The target is a DUF4158 domain-containing protein from the Bacillus cereus group.

Target sequence: MKKNWTEDELLENFILVDIERKLIGNKTGASRLGFTVLLKYFQYEARFPVEKNDIPKTVVEYIAKQLNLSSDLFDQYRWGSEERNYTYHRKQIRDFFSLKSLLIQKESAWNNG

Starting minibinder: QEAAASLAELALGSPEEQKKFYDDVYKQVKKRASGRGKSDAEIEDMTRRVVRRYRRNAAKIEKRQQ

Structure prediction before any mutation:
Amino acid sequence: MKKNWTEDELLENFILVDIERKLIGNKTGASRLGFTVLLKYFQYEARFPVEKNDIPKTVVEYIAKQLNLSSDLFDQYRWGSEERNYTYHRKQIRDFFSLKSLLIQKESAWNNG
Amino acid sequence: QEAAASLAELALGSPEEQKKFYDDVYKQVKKRASGRGKSDAEIEDMTRRVVRRYRRNAAKIEKRQQ
Repeated sequence: MKKNWTEDELLENFILVDIERKLIGNKTGASRLGFTVLLKYFQYEARFPVEKNDIPKTVVEYIAKQLNLSSDLFDQYRWGSEERNYTYHRKQIRDFFSLKSLLIQKESAWNNG
Repeated sequence: QEAAASLAELALGSPEEQKKFYDDVYKQVKKRASGRGKSDAEIEDMTRRVVRRYRRNAAKIEKRQQ
């Protein structure tokens, strides 16, 4: 992910919409911010970040502002394949963009066309 | 507890679902862009770009998951 972002780029690439806010649900604190950073990174890169430093601080700050959270909470987000919440969050995000849902839409459009 | 709908379902679904998604994006863009001196026309253009990017990114993610 590039390091320098204008405010217009931050808005256009990292804005939170209602369906994403519903996915975030009732998560709180570090889990709320960490999950959302993973979600928007995955949306942008089509892959998960390898490490926290893959996400520029300005991007984390922009996301935290939309959630009314301190960006410092990202430091507390427990990271890695051994962490059950981290693994579960990645699964939630993959399912949100799932291939099955996209294929169902394509089949429906073809049947109507 | 709600079941989260797929982003692809809302972005590429029925005309009603697509309009609902567009209206939500417009609302969020307007909320953040109005304080920065953006005109209504600029907000509409930004909204269209955001919606287009969500659709492209859904397709890109599908391709990489193959």

All structures and outcomes here are computed predictions, and none has been measured in an experiment.

## Step 1: L10F/K38V/R49M

L10F/K38V/R49M is predicted to bind worse than the starting design. Binder K38 and R49 form salt bridges with target D8 and E12, which their uncharged replacements cannot do. F10 rests against target I19, as leucine did. Despite new polar contacts with target D18, the lost charge pairs probably dominate.

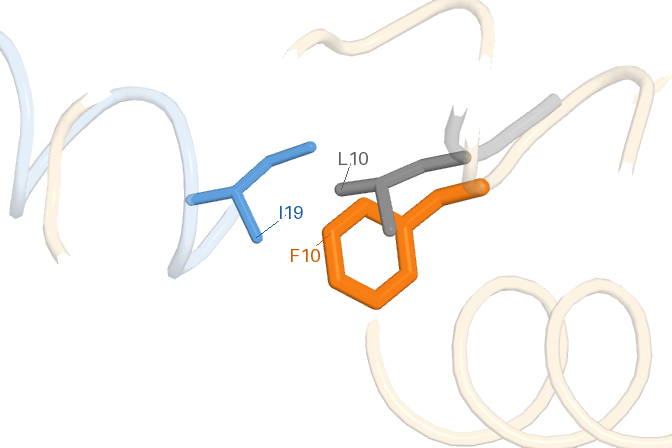
L10F beside target I19, with the old side chain in gray, the new one in orange and target residues in blue. Only one of the repeated predictions is pictured each time, with dashes for its possible hydrogen bonds; the text counts only contacts that most of the models share.

## Step 2: A33G/E62T

With A33G/E62T, the modelled interface deteriorates. Binder position 33 still grazes target L11, and position 62 still lies against target L99, so the contacts do not explain the result. Glycine may loosen the binder's second helix. The starting design remains the current lead.

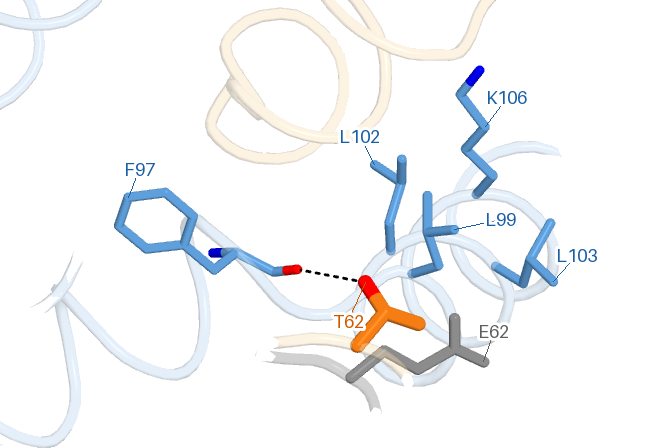
E62T with target F97, L99 and L102.

## Step 3: R49Q/I61F

R49Q/I61F comes out behind in the prediction. Neutral glutamine gives up the salt bridge to target E12. Binder I61 sits among target F42, A46 and F97, whereas the larger phenylalanine trades A46 for S98. Either the missing charge or the altered fit could be responsible.

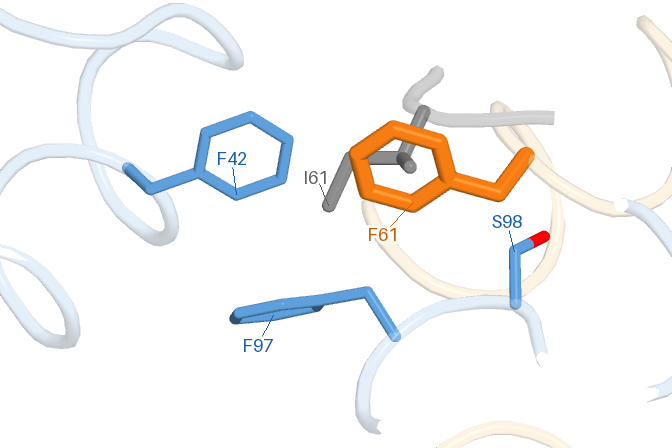
I61F with target F42, F97 and S98, the old binder laid onto the new pose.

## Step 4: K60A/E62N

K60A/E62N leaves predicted binding about the same. Alanine loses the lysine's contact with target A46, and binder R64 loses its hydrogen bond to the backbone of target E45. N62 adds hydrogen bonds to the target backbone at F97 and L99. These changes may cancel, or may simply matter little. Neither edit is kept.

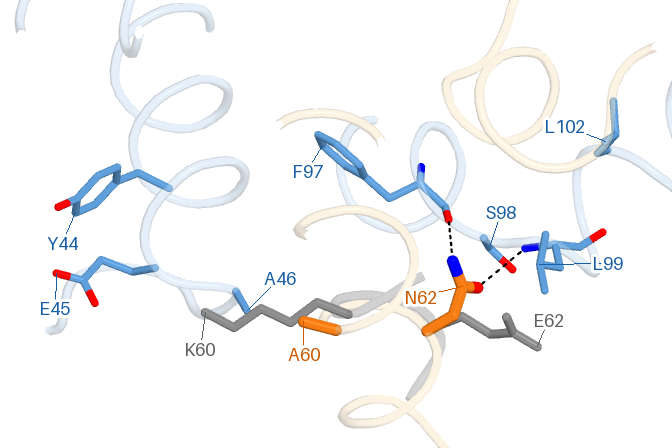
E62N and K60A with target E45, A46, F97 and L99.

## Step 5: A4L/Q28H

The modelled interface improves with A4L/Q28H. Binder A4 has no lasting contact, but leucine reaches target K22 and L23. H28 keeps the glutamine's contacts with target I15 and V17, adds R21, and hydrogen-bonds to D18 and the backbone of L16. Its ring offers both a flat surface and polar nitrogens, which suits this partly hydrophobic, partly polar loop. Binder K27 also gains a salt bridge with target D18. Both edits enter the current lead, and their contributions cannot be separated.

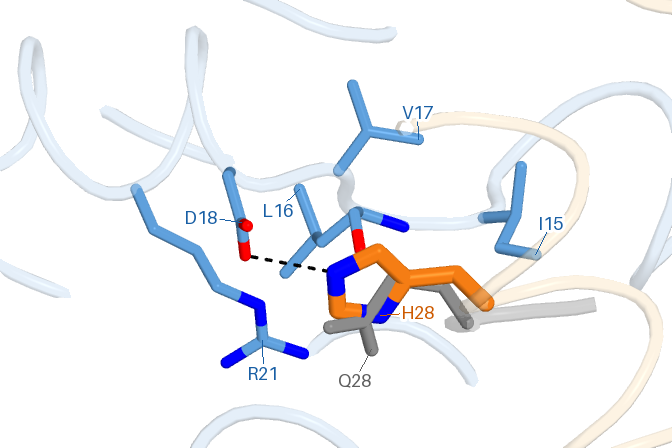
Q28H with target I15, L16, V17, D18 and R21.

## Step 6: A8E/V25M/M46V

Predicted binding is weaker with A8E/V25M/M46V. M25 makes fuller contact with target V17, but the short V46 only brushes target L11, where methionine lay against it, and E8 loses alanine's faint contact with target F97. The binder moves, and its L7 and D24 lose contacts with target F96/F97 and V17, respectively. That wider disturbance may outweigh the local gain.

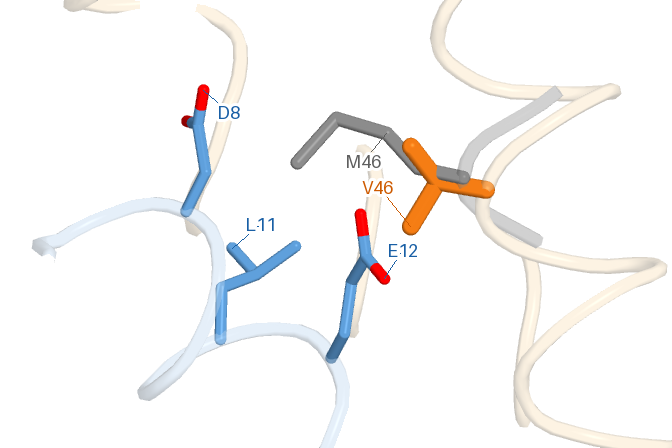
M46V with target D8, L11 and E12.

## Step 7: E9S/K38R/E62A

E9S/K38R/E62A comes out level with the current lead and is not adopted. R38 preserves the salt bridge to target D8, as expected of another long, positive side chain, while binder R36 switches its bridge from target D8 to E7. S9 loses the contact with target L102, and position 62 stays marginal.

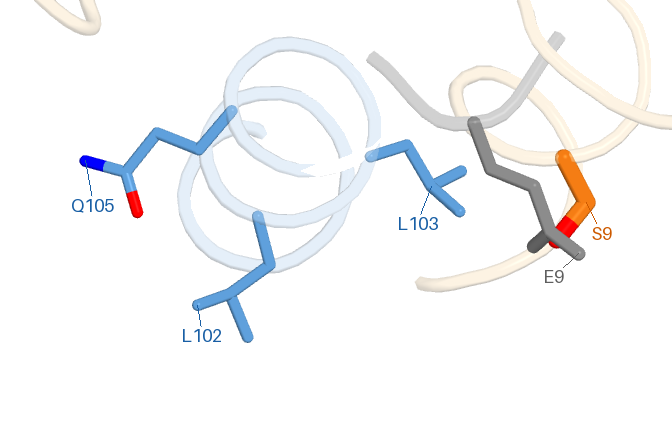
E9S with target L102, L103 and Q105.

## Step 8: R53Q/I61L

R53Q/I61L is predicted to bind worse than the current lead. Binder R53 lies against target N13 and hydrogen-bonds to it, while the shorter glutamine only skims the area. L61 meets the same target residues as isoleucine: F42, A46 and F97. The lost arginine is the more visible cause, though leucine's different branching could matter too.

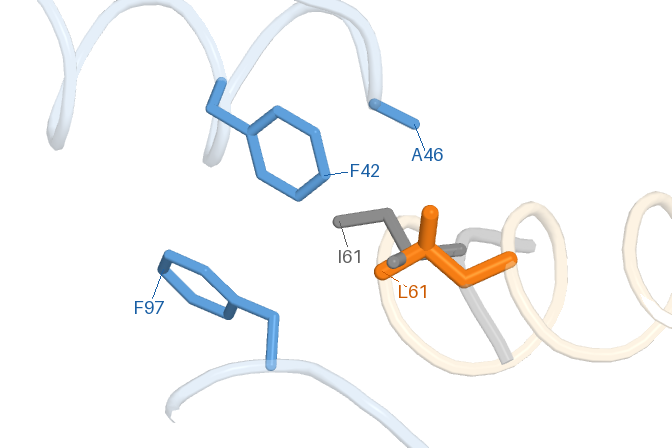
I61L with target F42, A46 and F97.

## Step 9: V29W/M46L/Q65Y

V29W/M46L/Q65Y falls far behind in the prediction. Tryptophan keeps valine's contacts with target L11 and I15 and extends to E12. L46 leaves target L11 for E12, and Y65 loses a hydrogen bond to the backbone of target R94. Binder H28 also parts from target I15 and L16, suggesting that the bulky tryptophan next door disturbs its fit.

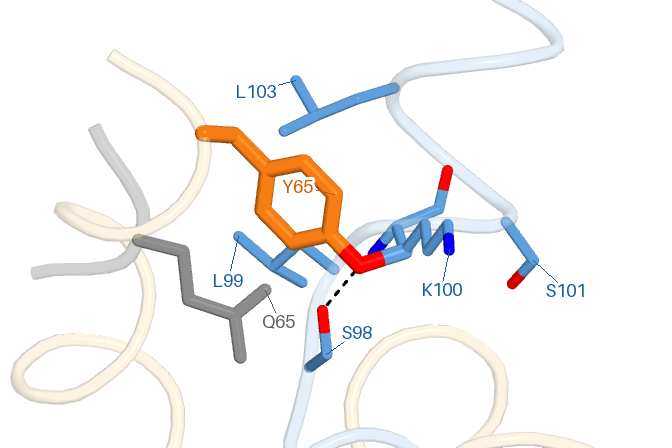
Q65Y with target S98, L99 and K100, the old binder laid onto the new pose.

## Step 10: A5G/F21Q/Y54V

The modelled interface deteriorates with A5G/F21Q/Y54V. Binder Y54 hydrogen-bonds to target E20 and K40 and leans on E20 and Q43. Valine has neither the reach nor the hydroxyl, and only grazes Q43. The other edits remove faint contacts, including those with target I19, and the binder changes position. Losing the tyrosine is a plausible main cause.

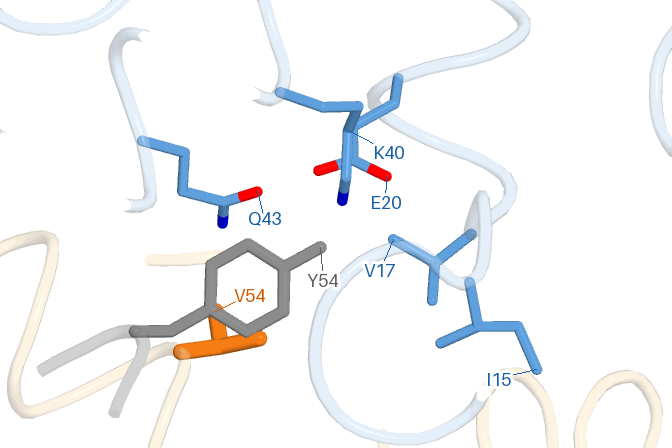
Y54V with target E20, K40 and Q43.

## Step 11: L4M/L7M

Predicted binding is essentially unchanged by L4M/L7M, so the current lead stays. M7 reproduces leucine's contacts with target F96 and F97, including the backbone-to-backbone hydrogen bond with F96. M4 loses target K22 and L23 with no evident penalty, which hints that H28 mattered more in step 5.

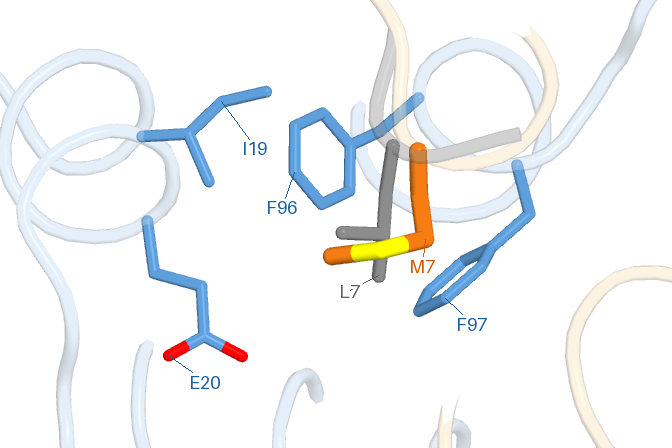
L7M with target I19, F96 and F97.

## Step 12: S6T/L7T/L10Y

S6T/L7T/L10Y ties with the current lead in the prediction and is not kept. Position 6 remains peripheral, and Y10 holds the contact with target I19. T7 loses the backbone hydrogen bond with target F96 and nearly all contact with F96 and F97. This part of the binder appears forgiving, although tyrosine could be compensating.

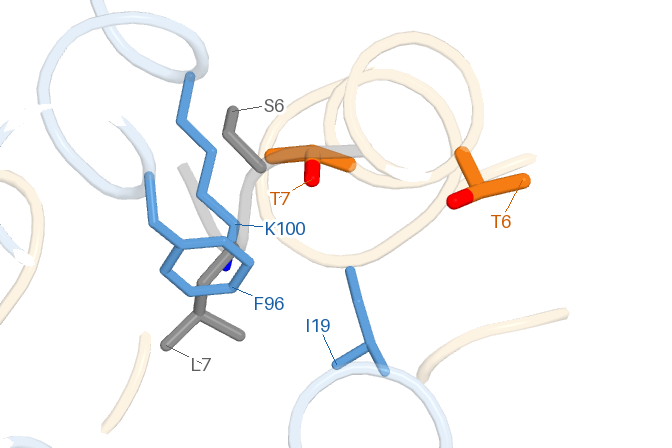
L7T and S6T with target I19, F96 and K100, the old binder laid onto the new pose.

## Step 13: R32Q/K60A/Q65L

With R32Q/K60A/Q65L, the modelled interface holds steady. Q32 stays against target L11, hydrogen-bonds to target Y62 and Q66, and removes a positive charge near target R21. Meanwhile, A60 loses target A46, and L65 loses the hydrogen bond to the backbone of target R94. Gains and losses may balance, and the current lead is unchanged.

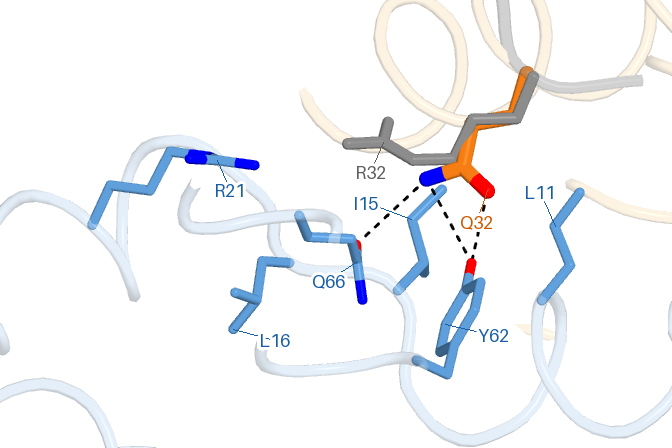
R32Q with target L11, R21, Y62 and Q66.

## Step 14: D24I/R36Y

D24I/R36Y is predicted to bind far worse. Binder D24 sits near the like charge of target D18, but it also hydrogen-bonds to the backbone of target D18 and I19. An aspartate can accept bonds from backbone NH groups, whereas isoleucine cannot and hardly meets the loop. Y36 loses the salt bridge to target D8 and most contact with E7. Both edits remove polar anchors, which probably explains the large drop.

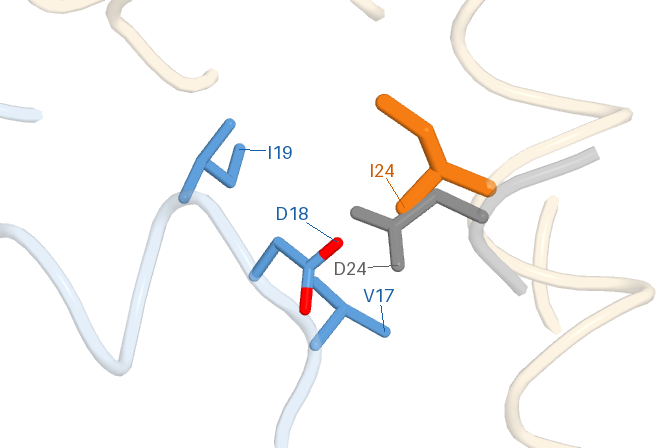
D24I with target V17, D18 and I19.

## Step 15: R53T/I61E

Predicted binding weakens with R53T/I61E. Threonine no longer reaches target N13. Glutamate retains only target F97, losing F42 and A46, and brings a charge to a hydrophobic patch. Both changes look unfavorable, and a new hydrogen bond from binder Q65 to target S98 does not make up for them.

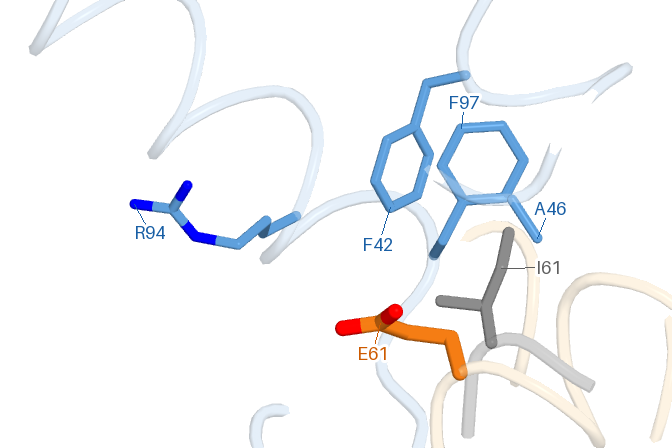
I61E with target F42, A46, R94 and F97.

## Step 16: H28I/K60E/R64Q

H28I/K60E/R64Q comes out behind in the prediction. Isoleucine still covers target I15 and V17, but loses R21 and the hydrogen bonds to L16 and D18. Binder D24 also loses contacts with this loop. E60 stays against target A46, while Q64 loses the hydrogen bond to that residue's backbone. Hydrophobic contact alone seems insufficient at position 28, though that edit is not isolated.

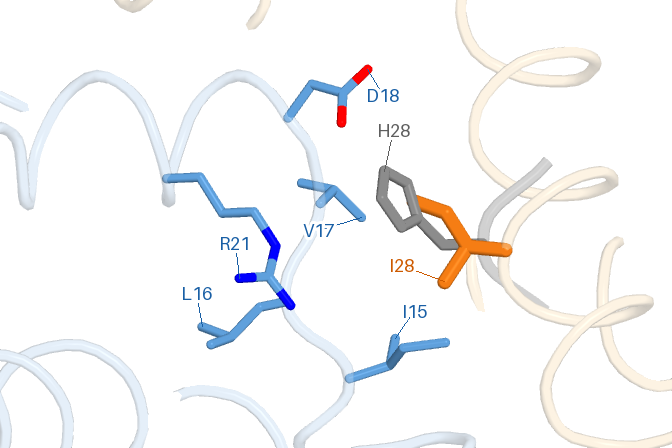
H28I with target I15, L16, V17, D18 and R21.

## Step 17: R32N/I61L/E62W

R32N/I61L/E62W is predicted to bind worse. N32 touches target L11 and I15 but loses Q66, and lacks the hydrogen bonds that glutamine made in step 13. W62 adds contacts with target K100 and L103. L61 keeps isoleucine's partners, yet appears in a second design that falls behind, so the exact shape at this position may matter.

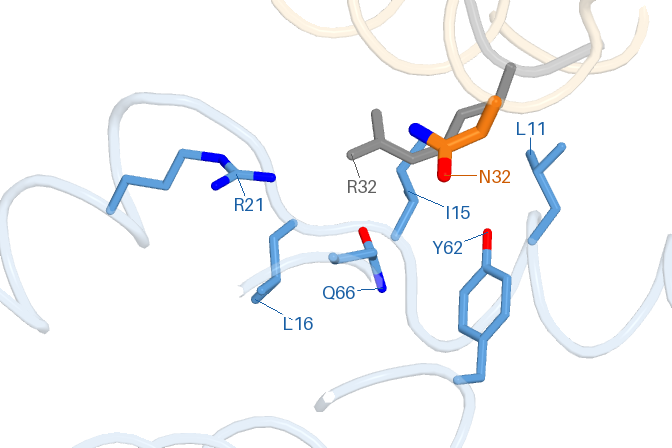
R32N with target L11, I15, Y62 and Q66.

## Step 18: A8P/L12F/A59K

A8P/L12F/A59K comes out ahead in the prediction. Binder A8 only brushes target F97, whereas proline's ring settles against F97 and S101. Proline is often tolerated near the start of a helix, as here. F12 reaches target Q105, where leucine had no lasting contact, and position 59 stays clear of the target. The added contact surface at 8 and 12 is the likely benefit. All three edits join the current lead.

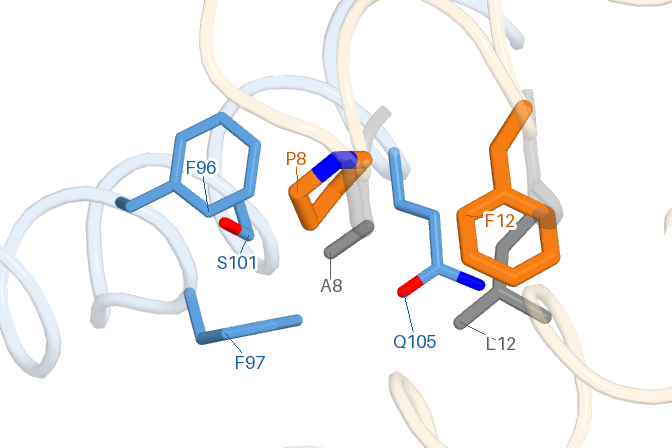
A8P and L12F with target F97, S101 and Q105.

## Step 19: E9D/V25K/Q66R

The modelled interface deteriorates sharply with E9D/V25K/Q66R. The shorter D9 loses target I104, and R66 loses a faint contact with target L102. K25 hydrogen-bonds to the backbone of target I15 but places a positive charge near target K40. The binder shifts, and its L7 loses target F96 and F97. Since step 12 tolerated a similar loss at position 7, charge repulsion and the overall displacement are likelier explanations. The edits are discarded.

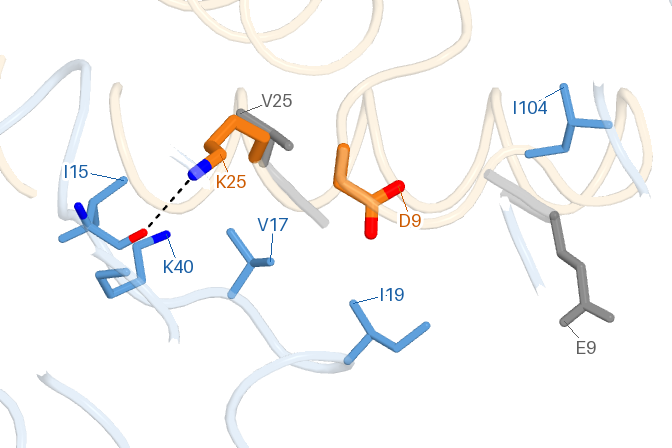
V25K and E9D with target I15, V17, K40 and I104.

## What the target wants

The best design comes from step 18. It carries A4L/A8P/L12F/Q28H/A59K and is predicted to bind far better than the start, with a confidently modelled interface.

Final sequence: QEALASLPELAFGSPEEQKKFYDDVYKHVKKRASGRGKSDAEIEDMTRRVVRRYRRNAKKIEKRQQ

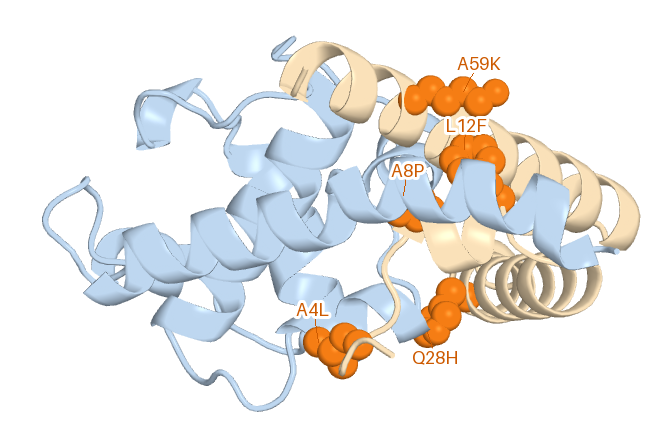
The final complex, with the target in pale blue, the binder in pale orange and side chains that differ from the start as orange spheres.

Because every step combines edits, preferences at single positions are inferences. Along target residues I15 to R21, the predictions favor hydrogen bonding combined with close packing: aspartate at binder position 24, histidine at 28 and compact valines at 25 and 29. Tyrosine at 54 bonds to target E20 and K40 nearby. The acidic target residues E7, D8 and E12 favor long, positive side chains at binder positions 36, 38, 49 and 53, with R53 also bonding to target N13.

For hydrophobic contact, the predictions favor binder M46 against target L11, and binder I61 among target F42, A46 and F97. Proline at 8 and phenylalanine at 12 appear to extend the interface usefully, while positions 4, 7, 10 and 60 seem more tolerant.

The predictions argue against removing the salt bridges, replacing the hydrogen-bonding residues at 24, 28 and 54 with aliphatic ones, crowding position 29, or placing a positive charge near target K40.